# Mutating a nanobody against a sialyltransferase

The target is alpha-N-acetylneuraminyl-2,3-beta-galactosyl-1,3-N-acetylgalactosaminide 6-alpha-sialyltransferase.

Target sequence: FTHFSPTCPVSLSVFQPLQLDCNRCAIVSNSGQMVGQKVGNEIDQSSCIWRMNNAPTKGYEEDVGRMTMIRVVSHTSVPLLLKNPDYFFKEANTTIYVIWGPFRNMRKDGNGIVYNMLKKTVDIYPNAQIYVTTEKRMSYCDGVFKKETGKDRVQSGSYLSTGWFTFILAMDACYGIHVYGMINDTYCKTEGYRKVPYHYYEQGRDECDEYFLHEHAPYGGHRFITEKKVFAKWAKKHRIIFTHPNWTVS

Starting nanobody, numbered sequentially along the chain: EVQLVESGGGVVQPGGSLRLSCAASGFDFALYSMSWVRQAPGKGPEWVSYIDFLGDNKRYADSVKGRFTISRDNSKNTLYLQMNSLRPEDTALYYCAKPPHHDSPYGFELSSQGTLVTVSS

In silico complex, binder last:
């Protein structure tokens, strides 16, 4: 389990792989489920606060809080962060960034285009704490998906979500996990479910429509509903609770 | 305003070739993966091909694999589909599609007129 390094630092000023030791963690979903919940102060009381991709706190503090300790970022979302690099890497320079993606984009040999973007970022923002997942960690996360679902993600052409990597990393790092704004696998079938945007910080399609698009994509997409079934299974054996919406595991 | 304008369709004999283009405006094209979708007469939309934002991950429906090649030029905000060895079954209205969100796979939300490809036997 722990005989390989899960991350590599992008900055040469950090010689050690990332080690996280958190007590109570908050994982804040990017979902529009967070809109109007006014739990920002509650979230900020957590020992470690985990955010995903480019989800902002500025302008949304009442709902999602203001503090970020760990931000887990998909390789495809790195360019979004780079549209506002001062916000992510100068103003919030204490945040630890964990970047995940296929090895072809994370290569250190000059052919890893996402790695090259991150290298330039640390050159401009030398205090930025940026880590990339190792090839072994990516393979491990694919293996977990196959074990839990019976499907080979690579063969089927689907992508693991940022939430998948976040959960796996947080379960290693956290004593307890409180997930905010994540629905369960049956929520979208509930009559009269609350219609919310896919992301709390964007206007757009209803979250459930987006999950349906992803789940049934012939190629690509995230199997969000499938992943949520697995998250519920893990919550039976781990200290994981879900609110906004509130739901429990049996 | 998001706009996608397809071109390059036409009438071609079986075994022939066509190159479709899709000019994109109103969004940051280089940040989005893109797809080609086609709709044959009397049928629902069918996904044809996918290319990620970097242009290095390309996927194809089994029905077109080996015959079609997707590409993009981010400096020109243009998506391409090179169609070789065309068959009568490829007759359809072809659309390029931008996903609804950055991380979405694709959508069948058609925001353009498409470009007609007719392969006559």
């Amino acid at each position: 389990f722990t005989h390989f390094s899960p991350t590599c630092p992008v900055s040469l000023s950090v010689f050690q792989p990332l080690q996280l030791d958190c007590n109570r963690c908050a994982i804040v979903s990017n979902s529009g489920q967070m809109v109007g919940q006014k739990v920002g102060n509650e979230i900020d009381q957590s020992s470690c606060i985990w955010r995903m991709n480019n989800a902002p706190t500025k302008g949304y503090e009442e709902d999602v809080g203001r503090m970020t300790m760990i931000r887990v970022v998909s390789h495809t979302s790195v360019p979004l962060l780079l549209k506002n690099p001062d916000y992510f890497f100068k103003e919030a320079n204490t945040t630890i960034y964990v970047i995940w993606g296929p090895f072809r984009n994370m290569r250190k040999d000059g052919n890893g285009i996402v790695y090259n973007m991150l290298k330039k970022t640390v050159d401009i923002y030398p205090n930025a704490q940026i880590y990339v997942t190792t090839e072994k960690r990516m393979s491990y996360c694919d293996g977990v998906f196959k074990k839990e679902t019976g499907k080979d993600r690579v063969q089927s052409g689907s992508y693991l979500s940022t939430g998948w990597f976040t959960f796996i990393l947080a379960m290693d790092a956290c004593y307890g996990i409180h997930v905010y704004g994540m629905i369960n696998d049956t929520y979208c079938k509930t009559e009269g479910y609350r219609k919310v945007p896919y992301h709390y910080y964007e206007q757009g399609r209803d979250e459930c429509d987006e999950y349906f698009l992803h789940e049934h994509a012939p190629y690509g997409g995230h199997r969000f509903i499938t992943e949520k079934k697995v998250f519920a299974k893990w919550a039976k054996k781990h200290r994981i609770i879900f609110t906004h919406p509130n739901w429990t595991v049996s | 305003e998001v706009q996608l304008v397809e071109s390059g369709g036409g009438v071609v004999q079986p075994g022939g070739s066509l190159r479709l283009s899709c000019a994109a405006s109103g969004f940051d094209f280089a940040l989005y993966s893109m797809s080609w979708v086609r709709q044959a007469p009397g049928k629902g939309p069918e996904w044809v091909s996918y290319i990620d934002f970097l242009g290095d991950n390309k996927r194809y429906a089994d029905s077109v694999k080996g015959r079609f090649t997707i590409s993009r030029d981010n400096s020109k905000n243009t998506l391409y589909l090179q169609m070789n060895s065309l068959r009568p079954e490829d007759t359809a209205l072809y659309y390029c599609a931008k996903p609804p969100h950055h991380d979405s796979p694709y959508g069948f939300e058609l925001s353009s007129q498409g470009t007609l490809v007719t392969v006559s036997s």

None of these binders has been made or assayed, so all structures and outcomes are computed predictions.

## H102A and S104D

Q: Binder H102 hydrogen-bonds to the backbone of target T76 and rests against T76 and L80, while binder S104 hydrogen-bonds to target E210. Suppose H102A and S104D are introduced. What happens to binding?

A: It is predicted to weaken, so the starting design remains the reference, the best so far. The mutant has no reliable docked position. Alanine cannot keep histidine's hydrogen bond, and aspartate may repel E210.

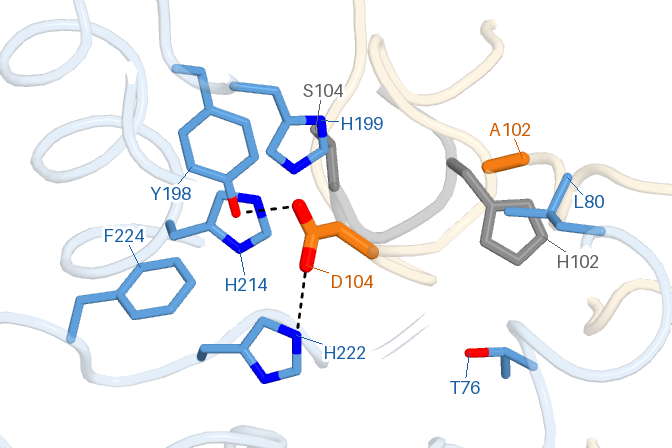
Binder S104D and H102A near target T76, L80 and H214, with old side chains gray, new ones orange and target residues blue. These views use one predicted model apiece and draw its polar contacts as dashes; some don't hold up in repeat predictions, and the text doesn't count them.

## L54V and D103S

Q: Binder L54 touches target I113, and binder D103 contacts and hydrogen-bonds to target Y198. How would you rate L54V with D103S?

A: Very harmful, by prediction, and the complex becomes uncertain. Either shorter side chain may fall short of its partner.

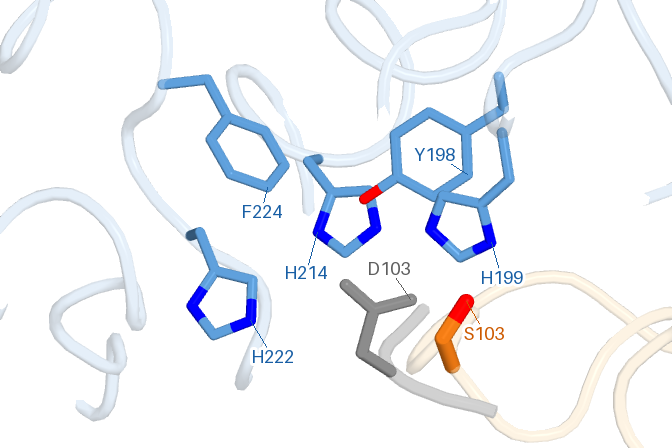
Binder D103S near target Y198, H199 and H222.

## L31K and Y50D

Q: Binder L31 lies against target P79 and K83, and binder Y50 grazes target Y159. With L31K and Y50D, does the binder become less sticky?

A: Yes, it is predicted to be far less sticky, with no dependable placement. Lysine may repel K83, while aspartate puts a charge where an aromatic ring may be needed.

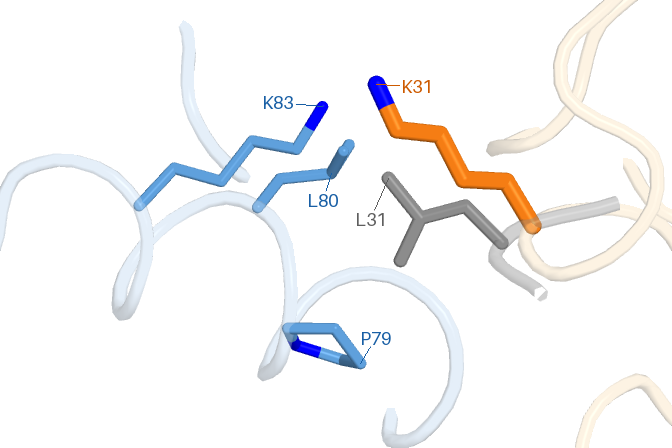
Binder L31K beside target P79, L80 and K83.

## H102Y and Y106L

Q: Binder H102 meets target T76 and L80, and binder Y106 leans on target A217 and P218. What happens to binding with H102Y and Y106L?

A: Predicted binding goes down, and the new contacts are unresolved. Tyrosine may crowd position 102, or leucine may poorly replace the flat ring at 106.

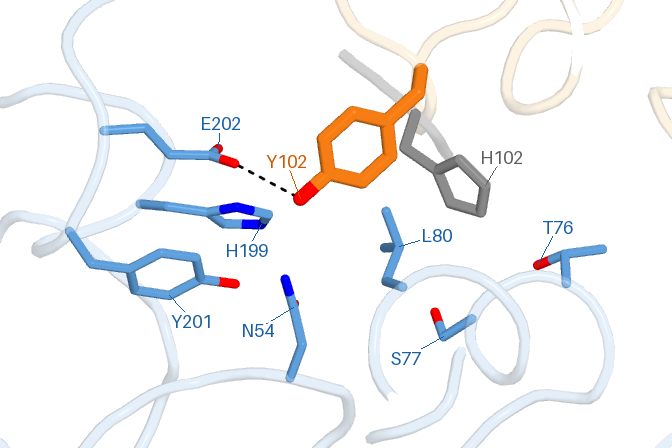
Binder H102Y near target T76, S77 and L80.

## H101F and H102T

Q: Binder H101 touches target Y198 and E210 and hydrogen-bonds to E202, while binder H102 bonds to target T76. Would H101F with H102T be a gain or a loss?

A: Neither, as modelled, so the reference stands. Binder F101 spreads across target Y198, E202, G204, R205 and E210, while binder T102 only brushes target L80. Broader ring packing may offset the lost hydrogen bonds.

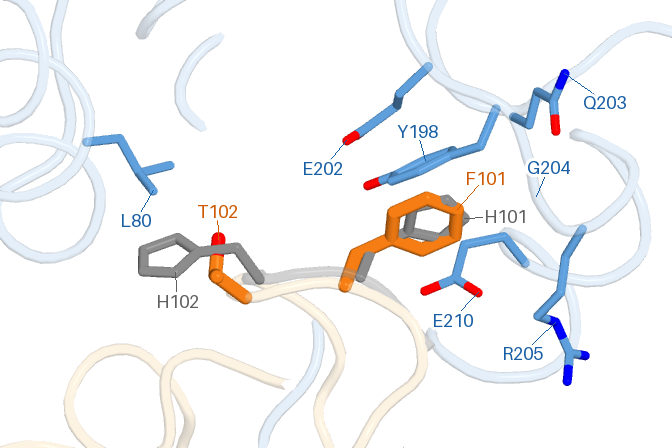
Binder H101F and H102T with target L80, Y198, E202 and R205.

## Y50L and P100V

Q: Binder Y50 lightly touches target Y159, and binder P100 sits against target R205 and L213. Y50L with P100V: keep or toss?

A: Toss; predicted binding worsens sharply, and no convincing complex emerges. Losing tyrosine's ring or proline's rigidity could reshape the binding surface, but their effects cannot be separated here.

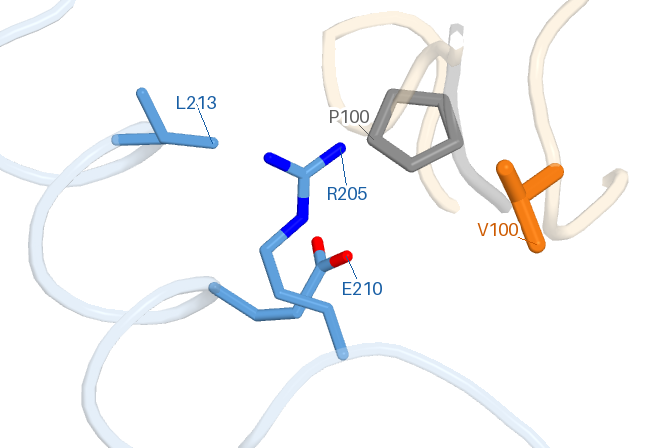
Binder P100V near target R205, E210 and L213.

## L31F and Y50F

Q: Binder L31 contacts target P79 and K83, and binder Y50 just reaches target Y159. Suppose L31F and Y50F are introduced. How does binding respond?

A: It is expected to weaken. Both phenylalanines keep their predecessors' contacts, which leaves the decline unexplained.

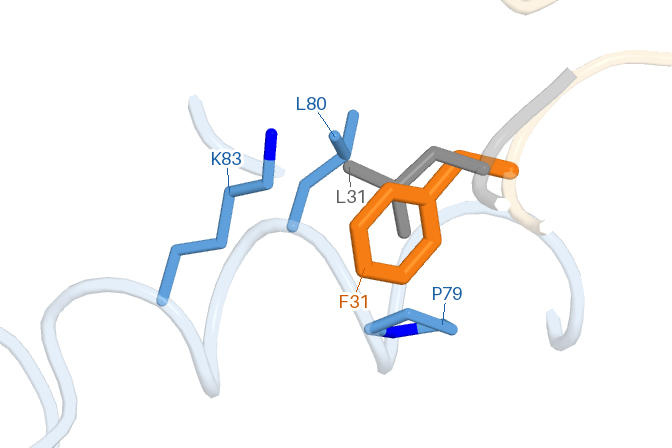
Binder L31F beside target P79, L80 and K83.

## L54K and D103L

Q: Binder L54 rests on target I113, and binder D103 hydrogen-bonds to target Y198. How does L54K with D103L rate as a modification?

A: Very harmful to predicted binding, with no trustworthy docking. Lysine may suit nonpolar I113 poorly, and leucine's side chain cannot hydrogen-bond.

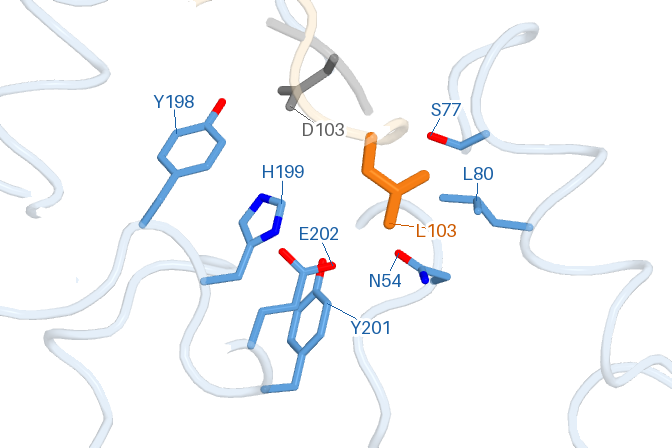
Binder D103L, overlaid on the reference's pose, near target S77, Y198 and H199.

## H102L and Y106F

Q: Binder H102 touches target T76 and L80, and binder Y106 touches target A217 and P218. Do H102L and Y106F make the binder less sticky?

A: Yes, less sticky in the model, and its position is uncertain. Both mutations remove polar groups, so the lost bond to T76 or the missing tyrosine hydroxyl may contribute.

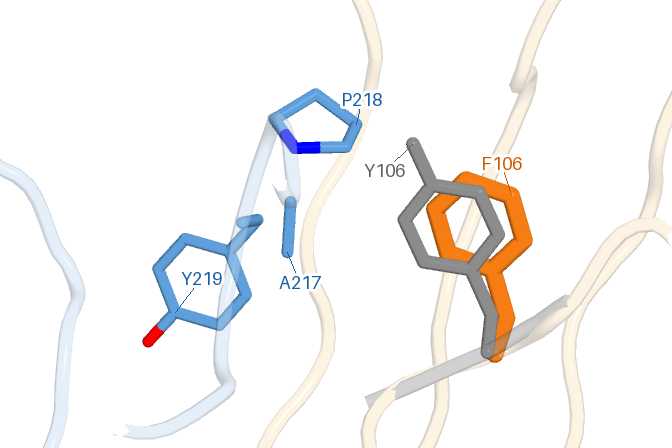
Binder Y106F beside target A217, P218 and Y219.

## H101L and S104R

Q: Binder H101 and S104 hydrogen-bond to target E202 and E210, respectively. What happens to binding in the H101L, S104R mutant?

A: It is predicted to fall steeply, leaving no clear binding arrangement. Arginine complements E210 in charge but may be too bulky here, and leucine gives up the ring lying against target Y198.

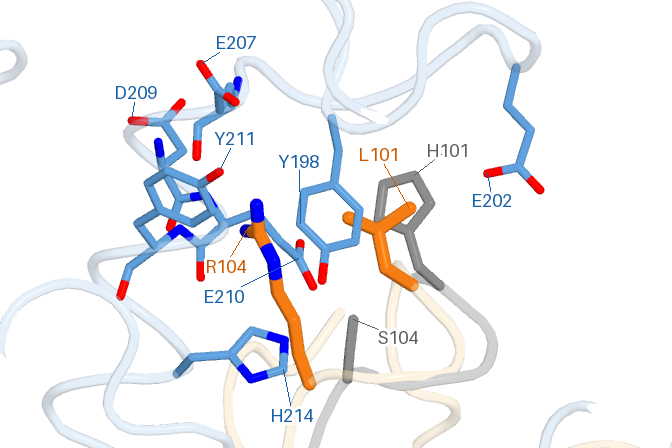
Binder H101L and S104R, overlaid on the reference's pose, near target Y198, E202 and E210.

## D56G and N57I

Q: Binder D56 forms a salt bridge with target R104, and binder N57 hydrogen-bonds to target Y159. Would D56G with N57I be a gain or a loss?

A: Neither one, by prediction, and the reference is unchanged. Binder G56 makes no lasting contact, but binder I57 settles against R104, perhaps compensating for the lost polar interactions.

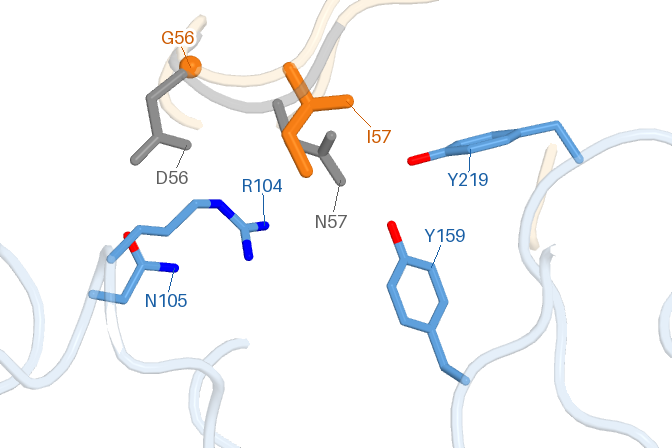
Binder D56G and N57I near target R104, N105 and Y159.

## P100I and S104T

Q: Binder P100 contacts target R205 and L213, and binder S104 hydrogen-bonds to target E210. P100I with S104T: keep or toss?

A: Either; computed binding is about the same, so the reference stays. Threonine retains a hydroxyl and the E210 bond while adding packing there. That may balance two losses: isoleucine only skims R205, and binder P105 no longer presses on L213.

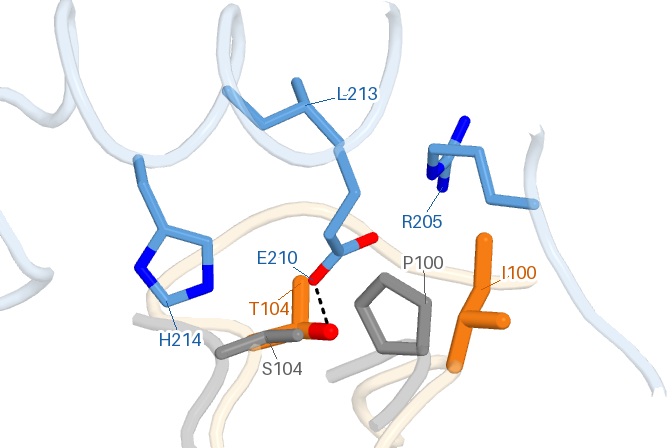
Binder P100I and S104T near target R205, E210 and L213.

## D56E and R59E

Q: Binder D56 pairs with the positive charge of target R104, while binder R59 has no consistent partner. Suppose D56E and R59E are introduced. What happens to binding?

A: It is predicted to weaken. Binder E56 preserves the salt bridge and binder E59 gains contact with target Y219, so the contacts do not account for the loss.

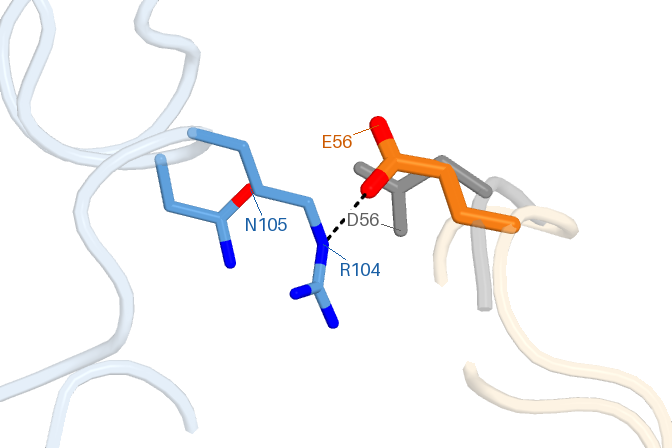
Binder D56E beside target R104 and N105.

## D56F and Y106W

Q: Binder D56 bridges to target R104, and binder Y106 rests on target A217 and P218. How would you rate D56F with Y106W?

A: Harmful, according to the prediction, which cannot place the mutant reliably. Because the D56G, N57I mutant tolerates losing the bridge, added bulk at either position is a plausible cause.

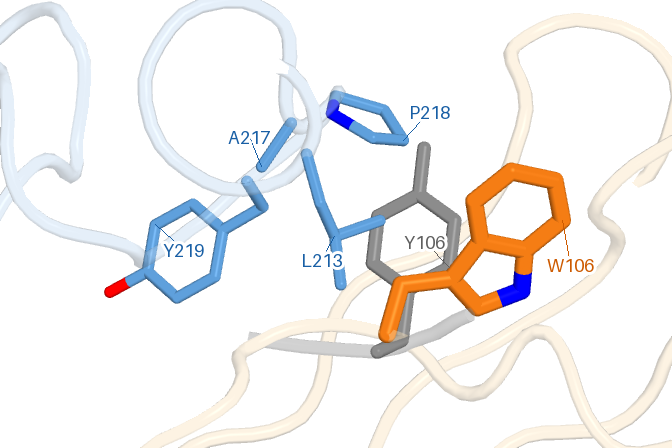
Binder Y106W near target L213, A217 and P218.

## D52N and G107S

Q: Binder D52 forms a salt bridge with target R104, and binder G107 grazes target L213. With D52N and G107S, does the binder become less sticky?

A: No, it is predicted to be stickier, and this mutant becomes the reference. Binder N52 brushes target R104 and Y159, and binder S107 brushes target R205 and L213. Binder Y50 gains a hydrogen bond to Y159, while binder Y106 leaves target A217. A neutral amide may fit better beside Y159, though either mutation could be responsible.

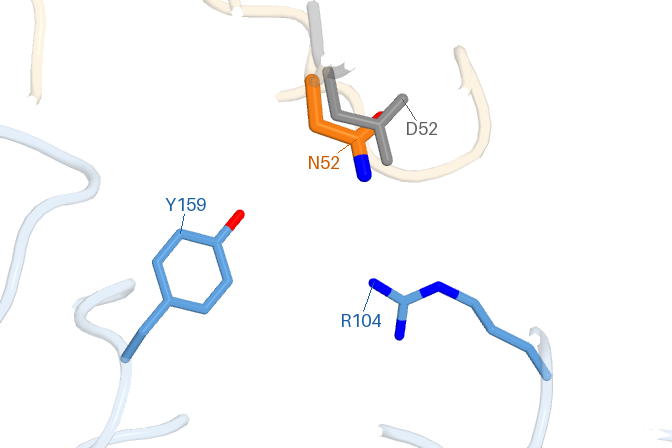
Binder D52N with target R104 and Y159.

## R59G and H101Y

Q: In the new reference, binder R59 contacts and hydrogen-bonds to target Y219. Binder H101 touches target Y198, G204 and E210 and bonds to E202. What happens to binding with R59G and H101Y?

A: Predicted binding goes up, and both mutations join the reference. Binder Y101 covers target Y198, E202, G204, R205 and E210, trading the E202 hydrogen bond for one to the R205 backbone.

Binder G59 hardly reaches Y219, but binder N57 now lies against it and bonds to the backbone of target G157. Binder N52 takes over from Y50 in bonding to target Y159. The larger polar ring may help, as may the room left by arginine.

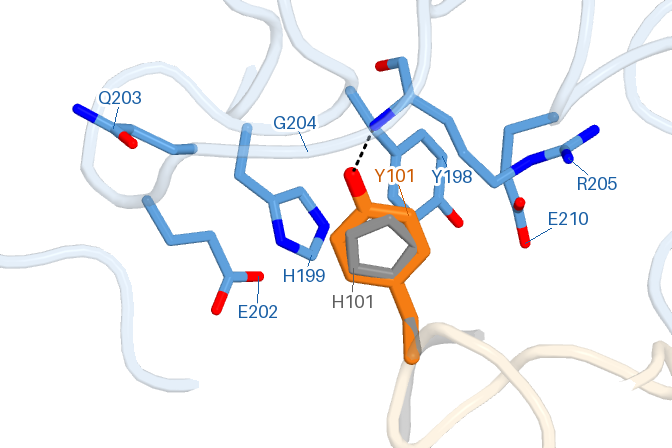
Binder H101Y among target Y198, E202, R205 and E210.

## F53M and P100W

Q: Binder F53 sits against target T76 and P79, and binder P100 against target R205 and L213. Would F53M with P100W be a gain or a loss?

A: A predicted gain, and both are carried forward. Methionine keeps both contacts, while tryptophan keeps only R205. Binder S104 adds a hydrogen bond to target H214, although binder Y101 loses target G204 and binder D103 loses target Y198. Tryptophan's broad ring may suit arginine, or flexible methionine may ease the fit.

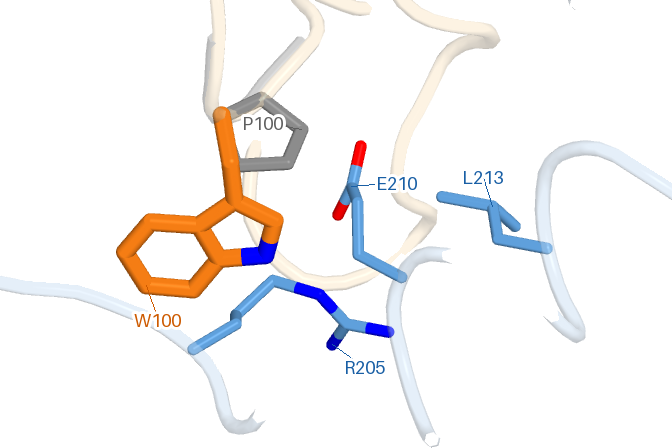
Binder P100W near target R205, E210 and L213.

## The resulting design

The best design overall combines D52N, F53M, R59G, P100W, H101Y and G107S, and is predicted to bind far better than the start.

Final sequence: EVQLVESGGGVVQPGGSLRLSCAASGFDFALYSMSWVRQAPGKGPEWVSYINMLGDNKGYADSVKGRFTISRDNSKNTLYLQMNSLRPEDTALYYCAKPWYHDSPYSFELSSQGTLVTVSS

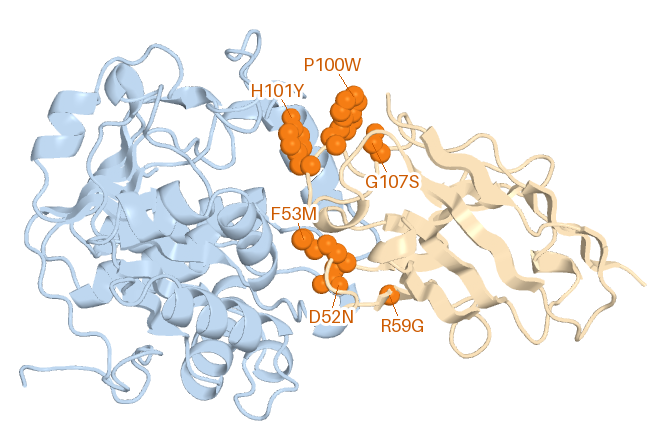
The whole final complex, with the target pale blue, the binder pale orange and side chains that differ from the start as orange spheres.

## What this target wants from a binder

The predictions favor aromatic residues at binder 100 and 101, against target R205 and, for 101, Y198, E202 and E210. They favor histidine at binder 102 beside target T76, S77 and L80, and a small hydroxyl side chain at binder 104 for target E210. Binder L31, W47, M53 and P105 supply nonpolar packing.

Neutral amides at binder 52 and 57 hydrogen-bond to target Y159. Binder D28 and D56 pair with target K83 and R104, although neither original salt bridge to R104 appears indispensable.

The predictions argue against charge at binder 104, replacing binder L31, Y50 or Y106, and changing binder L54 and D103 together. Every mutation comes paired with another, so each single-position preference remains an inference.